A binder for the DNA binding 3-demethylubiquinone-9 3-methyltransferase domain-containing protein faces a problem of mixed chemistry. The site combines β-strands rich in methionine and aromatic residues with loops that carry both nonpolar and charged side chains. A helical minibinder, here of 94 residues, must cover the greasy surface without burying polar groups that have no partner. Structures and binding effects throughout are computed predictions rather than measurements.

Target sequence: MKLIPFLGFNGDTHEAMAFYARALGGKVVSEMKYADMPAGPDMEGDACGGYSPRPEHVAHCQVEAGGAILMAADGPPAQGPCATTINVDVDSVEEAERVFAALAEGGQVQMPLAETFWARRWGMLVDRYGKPWMVNCMKPMDGGH

Starting binder: SSEERRRRMEEILDRLLRLTREKDMEGASRIIESASEEDLRDLAEEIARRGDSSPAASFLRIILRVALMYKRGDPAYEGVLFGALQFYAWWFLR

The two are predicted to dock like this:
Amino acid sequence: MKLIPFLGFNGDTHEAMAFYARALGGKVVSEMKYADMPAGPDMEGDACGGYSPRPEHVAHCQVEAGGAILMAADGPPAQGPCATTINVDVDSVEEAERVFAALAEGGQVQMPLAETFWARRWGMLVDRYGKPWMVNCMKPMDGGH
Amino acid sequence: SSEERRRRMEEILDRLLRLTREKDMEGASRIIESASEEDLRDLAEEIARRGDSSPAASFLRIILRVALMYKRGDPAYEGVLFGALQFYAWWFLR
């Protein structure tokens, strides 16, 4: 069983996932719109007072970067963005600096990217889509592990 | 003295809490990295003794324990670290 972070949006999935792919040095590996679903739901049905998926909205999107997987979809305008922080584990200070700056563009830095006892670089931010992120470039463990 | 050591631990802990509240984890980490394993243990005991329930104190309390695991080469430290960051750091920064 794999646990993969899932991000819910209200119409921004395509744009946000393309932005994440650029920031992470990865790529969008799959995307499906509601109109493109095989044997799709009845799109003519009106949910009285409820959400009806738009055919141009994203039913599923996946980004891959460095062996990591993100999934997202557009859903009802019900909120409550999940409070789950997405952790980006990078192998170099240079990549940590680049990724953090890219994700922080148009957003809010919560913890400035800096060295800690566990990481060559660690920081926290909320991006322009209101999603929380952490960036970590881990130090080797003491004792040469 | 043991009173002198306790007073020194209290001063170090006060400085760590201030740096944590100011979001200066680089400064806090320099103190943690320079501390001996014995000092880290005593700091962790001192912050527990205070009963400080603030989000910053809660974060620092768990981080000092992660620092002990890191100093000891405990391979479980990463899992505990990520749990600490996910629950306590984000909660503190709200």

The starting design, which is the first lead, lays its fifth helix across the target's strands, while its second and fourth helices gather around target Phe117. All substitutions are in the binder, and each variant is made from the current lead and compared with it.

## Variant 1: S29K/Y70A/A89E

S29K/Y70A/A89E is predicted to bind much more weakly. In the lead, binder Ser29 hydrogen-bonds to the backbone of target Phe117, binder Tyr70 rests against that residue, and binder Ala89 touches target Met124. Replacing the serine, deleting the ring or placing a charge beside methionine could each be costly, but the variant cannot be placed reliably enough to tell.

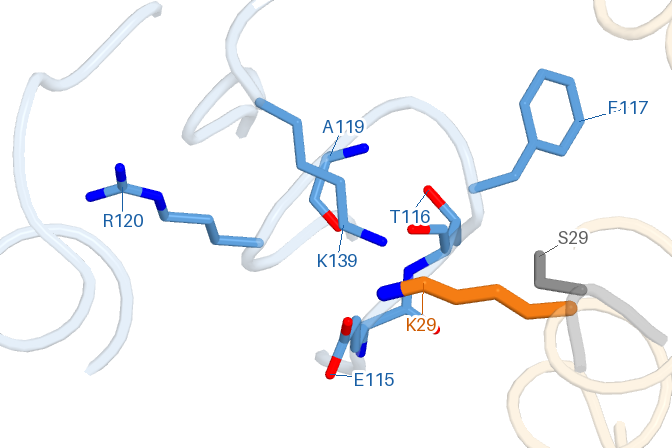
S29K near target Thr116 and Phe117, with the variant overlaid on the earlier pose, the old side chain gray, the new one orange and target residues blue. Here and below, any dashes link polar atoms that lie close in one sampled model; the text counts only contacts that most of the models share.

## Variant 2: E33K/L81F/R94K

With E33K/L81F/R94K, the modelled interaction gets far weaker. Binder Glu33 lies near target Glu115 but also forms a salt bridge with target Lys139, so reversing its charge may swap one repulsion for another. Binder Leu81 touches target Trp118, while binder Arg94 has no consistent partner. No dependable arrangement emerges for the variant, leaving the cause open.

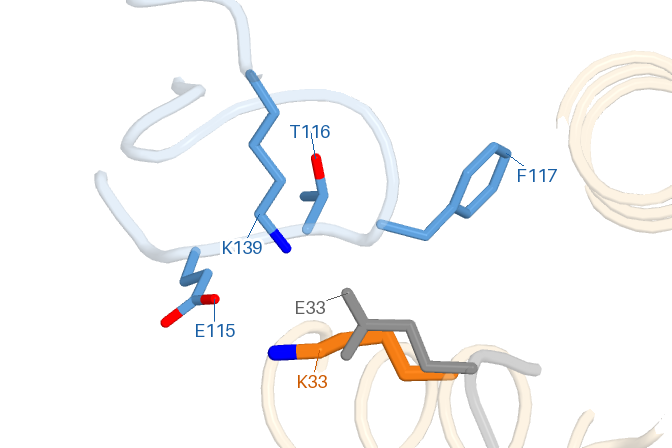
E33K among target Glu115, Phe117 and Lys139, with the variant overlaid on the earlier pose.

## Variant 3: L85I

L85I is predicted to bind more tightly. Binder Leu85 touches target Trp118, Trp122 and Met134, whereas isoleucine keeps only Trp118, so local contacts do not explain the gain. Branching closer to the backbone may reseat the helix: elsewhere some contacts lapse, while binder Phe59 reaches target Met111 and binder Lys23 reaches target Pro112. This variant becomes the current lead.

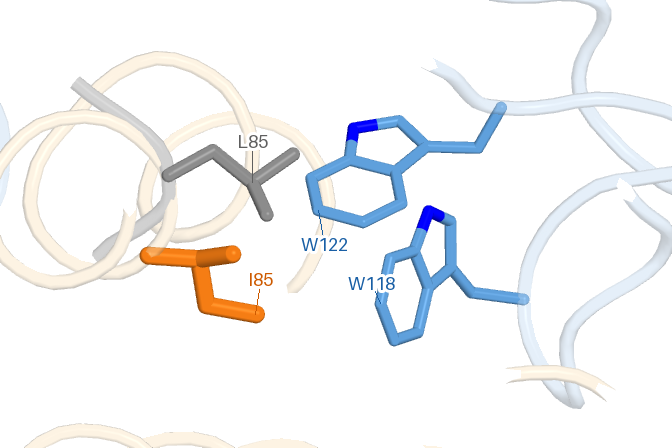
L85I beside target Trp118 and Trp122, with the old binder overlaid on the new pose.

## Variant 4: G79S/G83W/A89I

G79S/G83W/A89I is predicted to be very harmful. Binder Ser79 touches target His60 but lacks the glycine's backbone hydrogen bond to it. Binder Trp83 meets target Tyr34, Met37, Met43 and Ala59, and binder Ile89 adds target Thr85 to its Met124 contact. The binder shifts, suggesting that these larger side chains prop it out of position despite the added contacts.

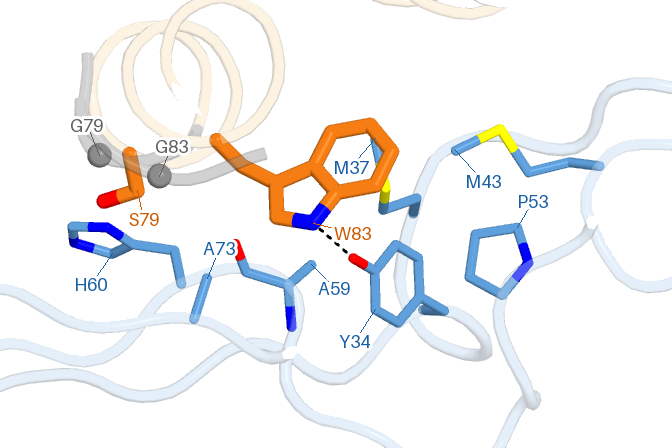
G83W and G79S near target Tyr34, Met37, Met43 and His60.

## Variant 5: Y70R/A89R/L93I

Y70R/A89R/L93I makes the modelled interaction stronger. Binder Arg70 preserves the tyrosine's contacts with target Phe117 and Met141, adding a hydrogen bond to the target's Pro140 backbone and a salt bridge with Asp142. Binder Arg89 lies along target Met124 and Pro132 and hydrogen-bonds to Gln110 and the backbones of Leu125 and Trp133. Binder Ile93 keeps target Gln110 but gives up Met111 and Met124.

Arginine plausibly suits both sites because its hydrocarbon stem covers nonpolar surface while its tip donates hydrogen bonds. The binder also shifts, and no single substitution can take the credit. All three are carried forward.

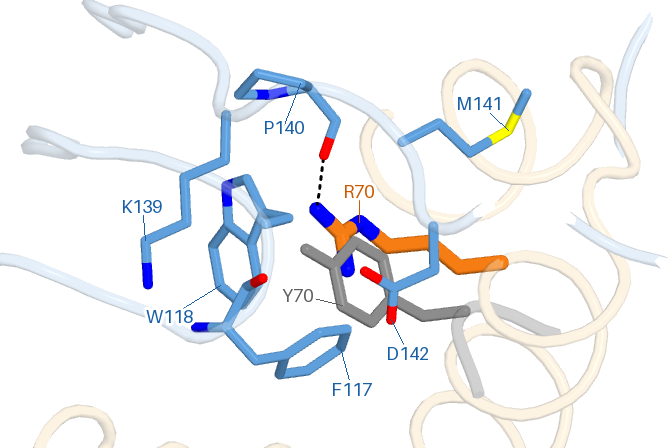
Y70R beside target Phe117, Pro140, Met141 and Asp142.

## Variant 6: S58M/R65H/F87Y

For S58M/R65H/F87Y, predicted binding is much weaker. Binder Met58 touches target Met43 but lacks the serine's hydrogen bond to target Ser52. Binder His65 loses the arginine's hydrogen bonds to the backbone of target Tyr34, Met37, Pro38 and Ala39. Binder Tyr87 leaves the phenylalanine's neighbors Phe6, Gly8, Ala73 and Cys82 on the target, perhaps because its hydroxyl fits poorly there. Any of these losses could matter.

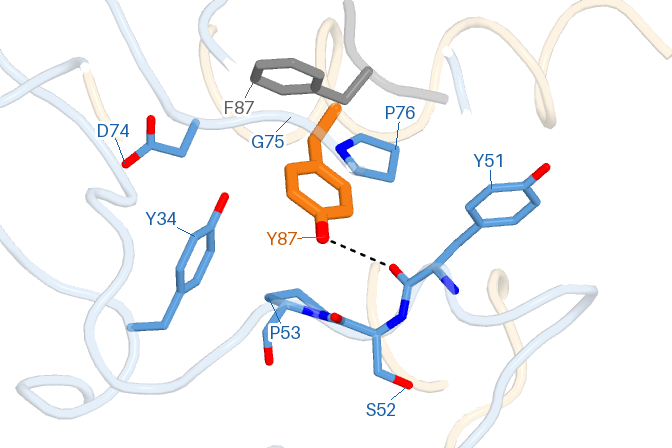
F87Y near target Tyr34, Pro53, Asp74 and Pro76.

## Variant 7: I63L

I63L is predicted to be harmful. Both isomers touch target Phe117, so the immediate partner offers no explanation. Small knock-on movements may be responsible: although new contacts form, binder Arg65 loses its hydrogen bond to target Ala39, and binder Arg70 parts from target Met141.

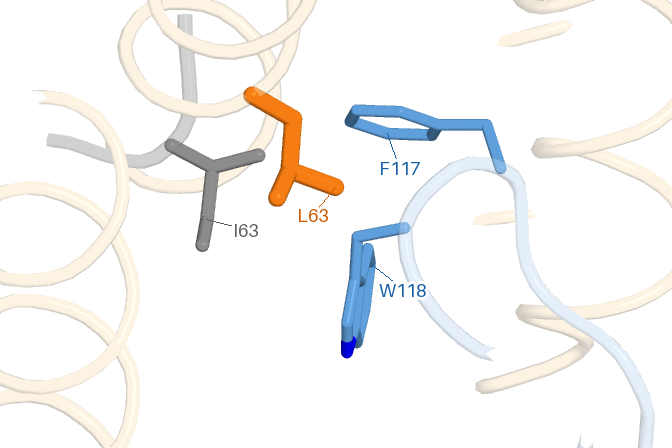
I63L beside target Phe117 and Trp118.

## Variant 8: R65M/Q86S/R89E

R65M/Q86S/R89E is predicted to bind far more weakly. Binder Met65 touches target Met37 and Ala39 but cannot donate the arginine's hydrogen bonds. Binder Ser86 retains target Phe6 and loses Thr85. Binder Glu89 hydrogen-bonds to target Thr85 in place of the whole Arg89 network. A carboxylate cannot donate to backbone carbonyls, so lost donors at positions 65 and 89 are a likely cause.

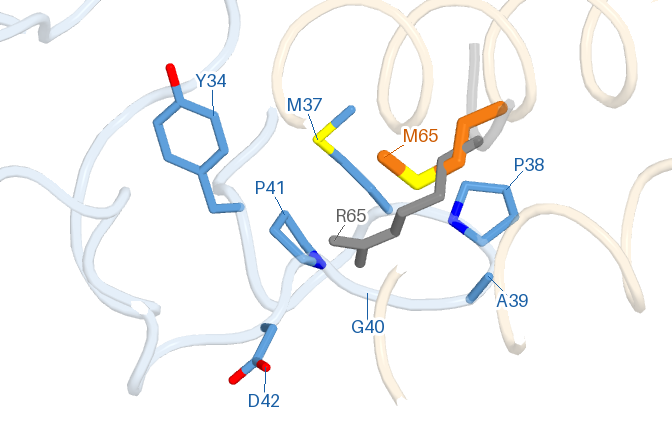
R65M beside the target segment from Tyr34 to Asp42.

## Variant 9: R65K/R70K/L81F

R65K/R70K/L81F sharply weakens the modelled interaction. Both lysines keep the positive charge, and binder Lys70 still pairs with target Asp142, but neither reproduces the arginines' hydrogen bonds to the target backbone. Binder Phe81 spreads from target Trp118 to Trp122 and Met134, while binder Ile85 loses Trp118. Charge alone appears insufficient, though crowding by the new ring may also contribute.

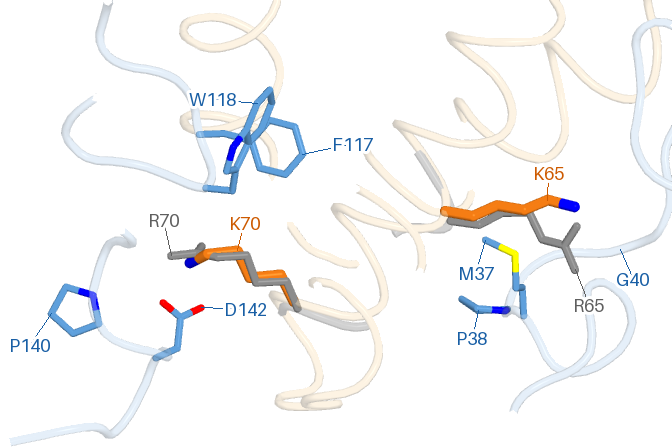
R65K and R70K near target Met37, Phe117 and Asp142.

## Variant 10: E45R/A76R/Y88F

E45R/A76R/Y88F is predicted to be helpful. Binder position 45 only grazes target Ala39 with either side chain. Binder Arg76 rests against target His60, which alanine scarcely reaches. Binder Phe88 gives up the tyrosine's hydrogen bond to the backbone of target Tyr51, lying against that residue instead and keeping Pro76. Closer packing may explain the gain, as may a more positive charge facing a target with many acidic residues. The contributions are not separated, and all three enter the current lead.

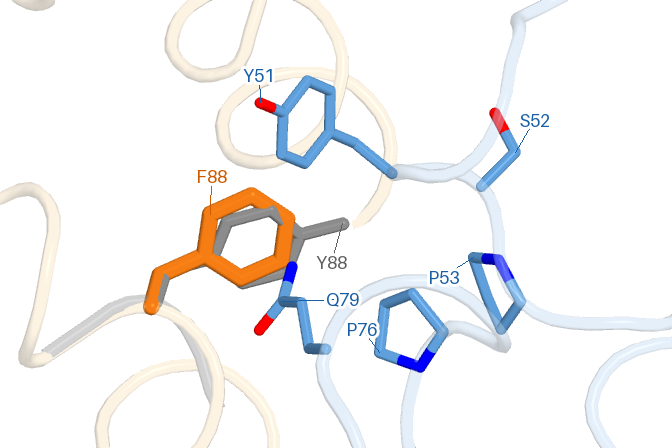
Y88F beside target Tyr51 and Pro76.

## Variant 11: R89N

R89N alone is predicted to bind much more weakly. Binder Asn89 still touches target Met124 but appears too short to reach Gln110 or the backbones of Leu125 and Trp133. Binder Phe92 also loses target Trp122 and Met124. This isolated change suggests that position 89 needs length as well as polarity.

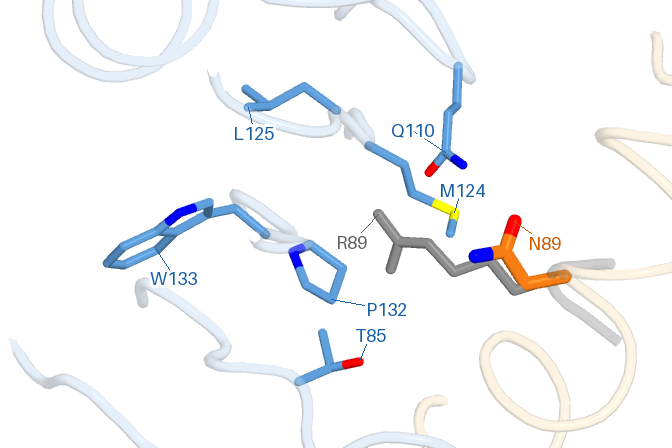
R89N near target Gln110, Met124, Leu125 and Trp133.

## Variant 12: R45Y/P55K/A67V

The modelled interaction gets weaker with R45Y/P55K/A67V. Binder Tyr45 makes fuller contact with target Ala39, while binder Lys55 and Val67 keep their predecessors' target partners, Tyr51 and Phe117. Binder Arg70, however, loses its hydrogen bond to target Phe117 and its contact with Trp118. The bulkier valine might disturb this neighbor, but it is not tested alone.

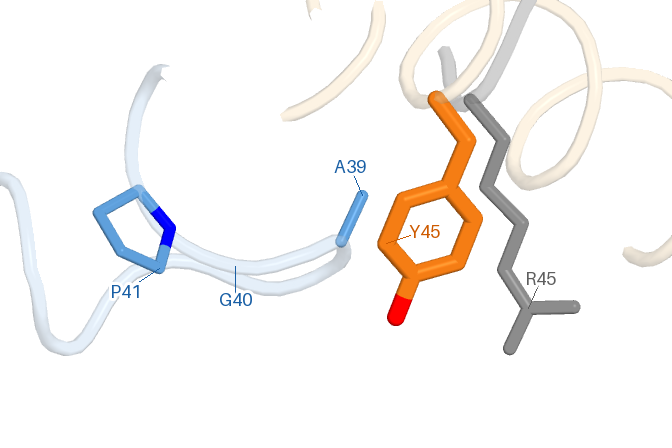
R45Y near target Ala39, Gly40 and Pro41.

## Variant 13: P55K/R89W/F92H

P55K/R89W/F92H is predicted to be highly harmful. Binder Lys55 loses the proline's contact with target Tyr51. Binder Trp89 takes up target Met111, Trp122 and Met124, the patch previously covered by binder Phe92, and His92 finds no lasting partner. One ring thus seems merely to replace another, while the arginine's hydrogen bonds disappear.

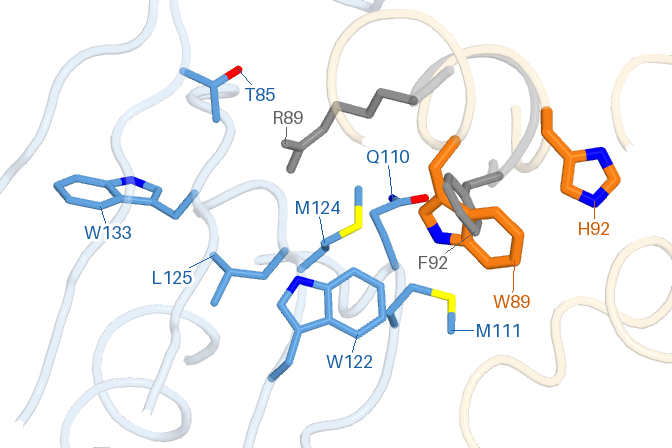
R89W and F92H near target Met111, Trp122 and Met124.

## Variant 14: F87K

F87K causes a large drop in predicted binding. Binder Phe87 occupies a pocket formed by target Phe6, Gly8, Ala73, Asp74, Gly75, Pro76 and Cys82. Lysine keeps only Pro76 and forms a salt bridge with target Asp46. The ion pair apparently cannot repay the loss of a well-enclosed ring.

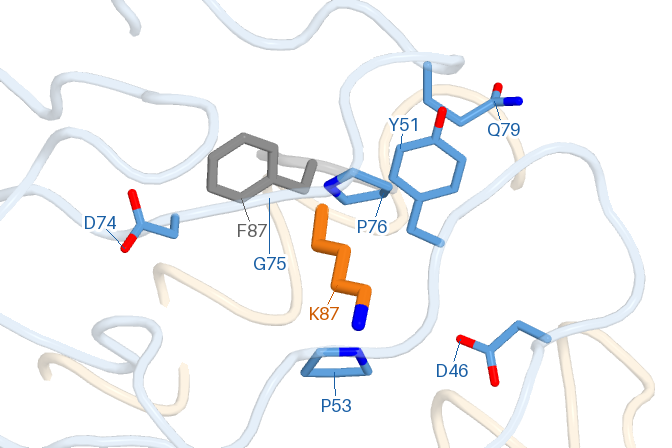
F87K near target Asp46 and Pro76.

## Variant 15: F87L

F87L is predicted to bind more weakly. Leucine is nonpolar, yet it too retains only target Pro76 from the pocket. The penalty is smaller than for lysine, which suggests that hydrophobicity helps but that filling the space takes the size and flat shape of phenylalanine.

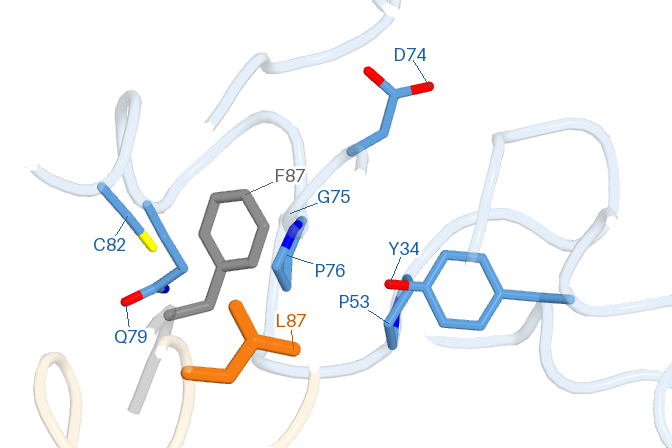
F87L near target Asp74, Gly75, Pro76 and Cys82.

## Variant 16: A44S

A44S is predicted to be harmless, with binding essentially unchanged. Alanine and serine both just brush target Ala39, so a small hydroxyl at this margin probably has little to gain or disrupt. The current lead keeps Ala44.

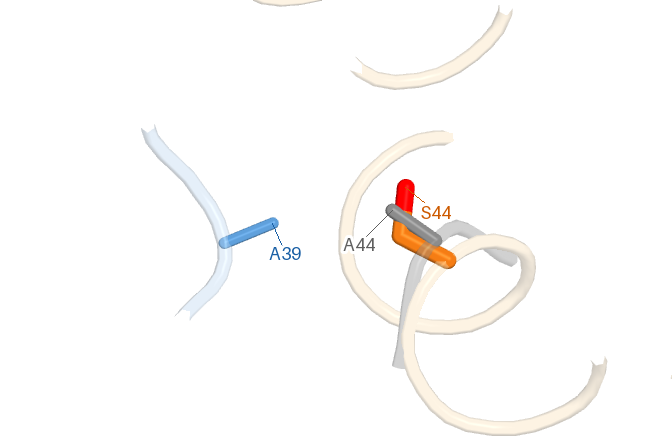
A44S near target Ala39.

## Variant 17: R76K

With R76K, the modelled interaction becomes much weaker. Binder Lys76 retains target His60 and adds both a contact with Met32 and a hydrogen bond to the Glu31 backbone. Far away, binder Lys23 and Glu26 lose target Met111 and Ala114. Arginine's flat guanidinium may sit better against histidine, but the contacts do not account for so large an effect.

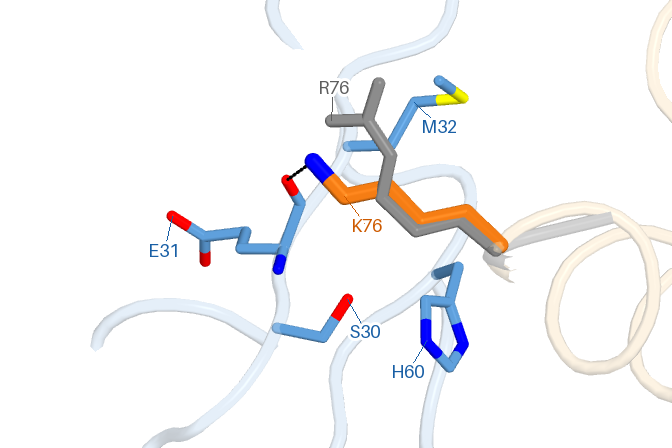
R76K beside target Glu31, Met32 and His60.

## Variant 18: E26Q/I62V/R89N

E26Q/I62V/R89N is predicted to bind far more weakly. Binder Gln26 and Val62 keep their respective target partners, Ala114 and Pro53. Binder Asn89 again lacks the arginine's hydrogen bonds and now hardly reaches target Met124, while binder Phe88 and Trp90 lose target Tyr51. Since R89N carries a large predicted penalty by itself, it is the likeliest cause.

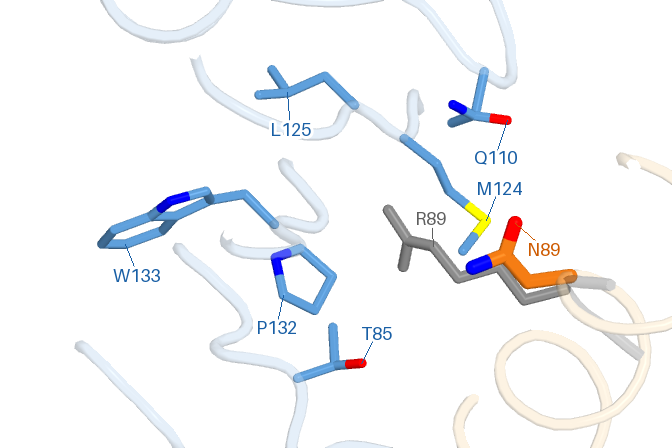
R89N, in the triple variant, near target Gln110, Met124 and Trp133.

## What the predictions favor

The best design overall is variant 10, which carries E45R/Y70R/A76R/L85I/Y88F/A89R/L93I. It is predicted to bind far more tightly than the starting design, and its interface is modelled with confidence.

Final binder: SSEERRRRMEEILDRLLRLTREKDMEGASRIIESASEEDLRDLAREIARRGDSSPAASFLRIILRVALMRKRGDPRYEGVLFGAIQFFRWWFIR

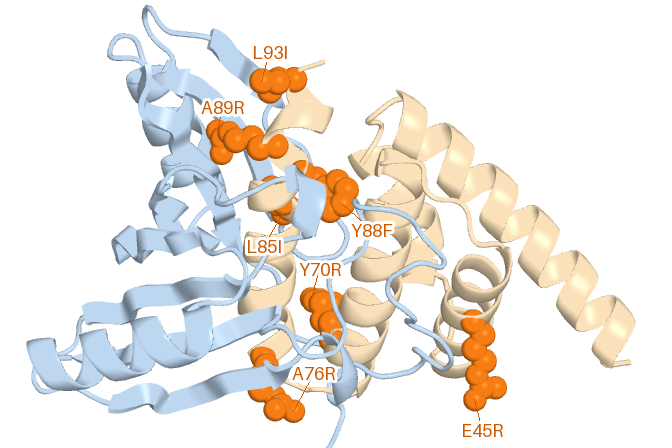
The final complex, with the target pale blue, the binder pale orange and side chains that differ from the start shown as orange spheres.

The predictions favor a largely nonpolar fifth helix. Binder position 87 calls for phenylalanine in the pocket between target Phe6 and Pro76. Isoleucine is preferred to leucine at binder position 85, which in the final model touches target Trp118, Trp122, Met124 and Met134. Binder Phe82, Phe88 and Phe92 extend the covered surface, though none is tested alone. The second and fourth helices enclose target Phe117, with isoleucine preferred to leucine at binder position 63.

Around this core, the models favor arginines. Single substitutions support binder Arg89, which reaches target Gln110 and the backbone of Leu125 and Trp133, and binder Arg76, against target His60. Binder Arg65 and Arg70 hydrogen-bond to loop backbone near target Met37 and Phe117, with Arg70 also pairing with Asp142, but their support comes only from combined changes.

The changes to avoid, on these predictions, are shortening Arg89, treating lysine as equivalent to arginine, and replacing the ring of Phe87 with an aliphatic or charged side chain. Extra bulk at binder positions 79, 81 and 83 is also suspect, since it appears only in variants predicted to bind much more weakly.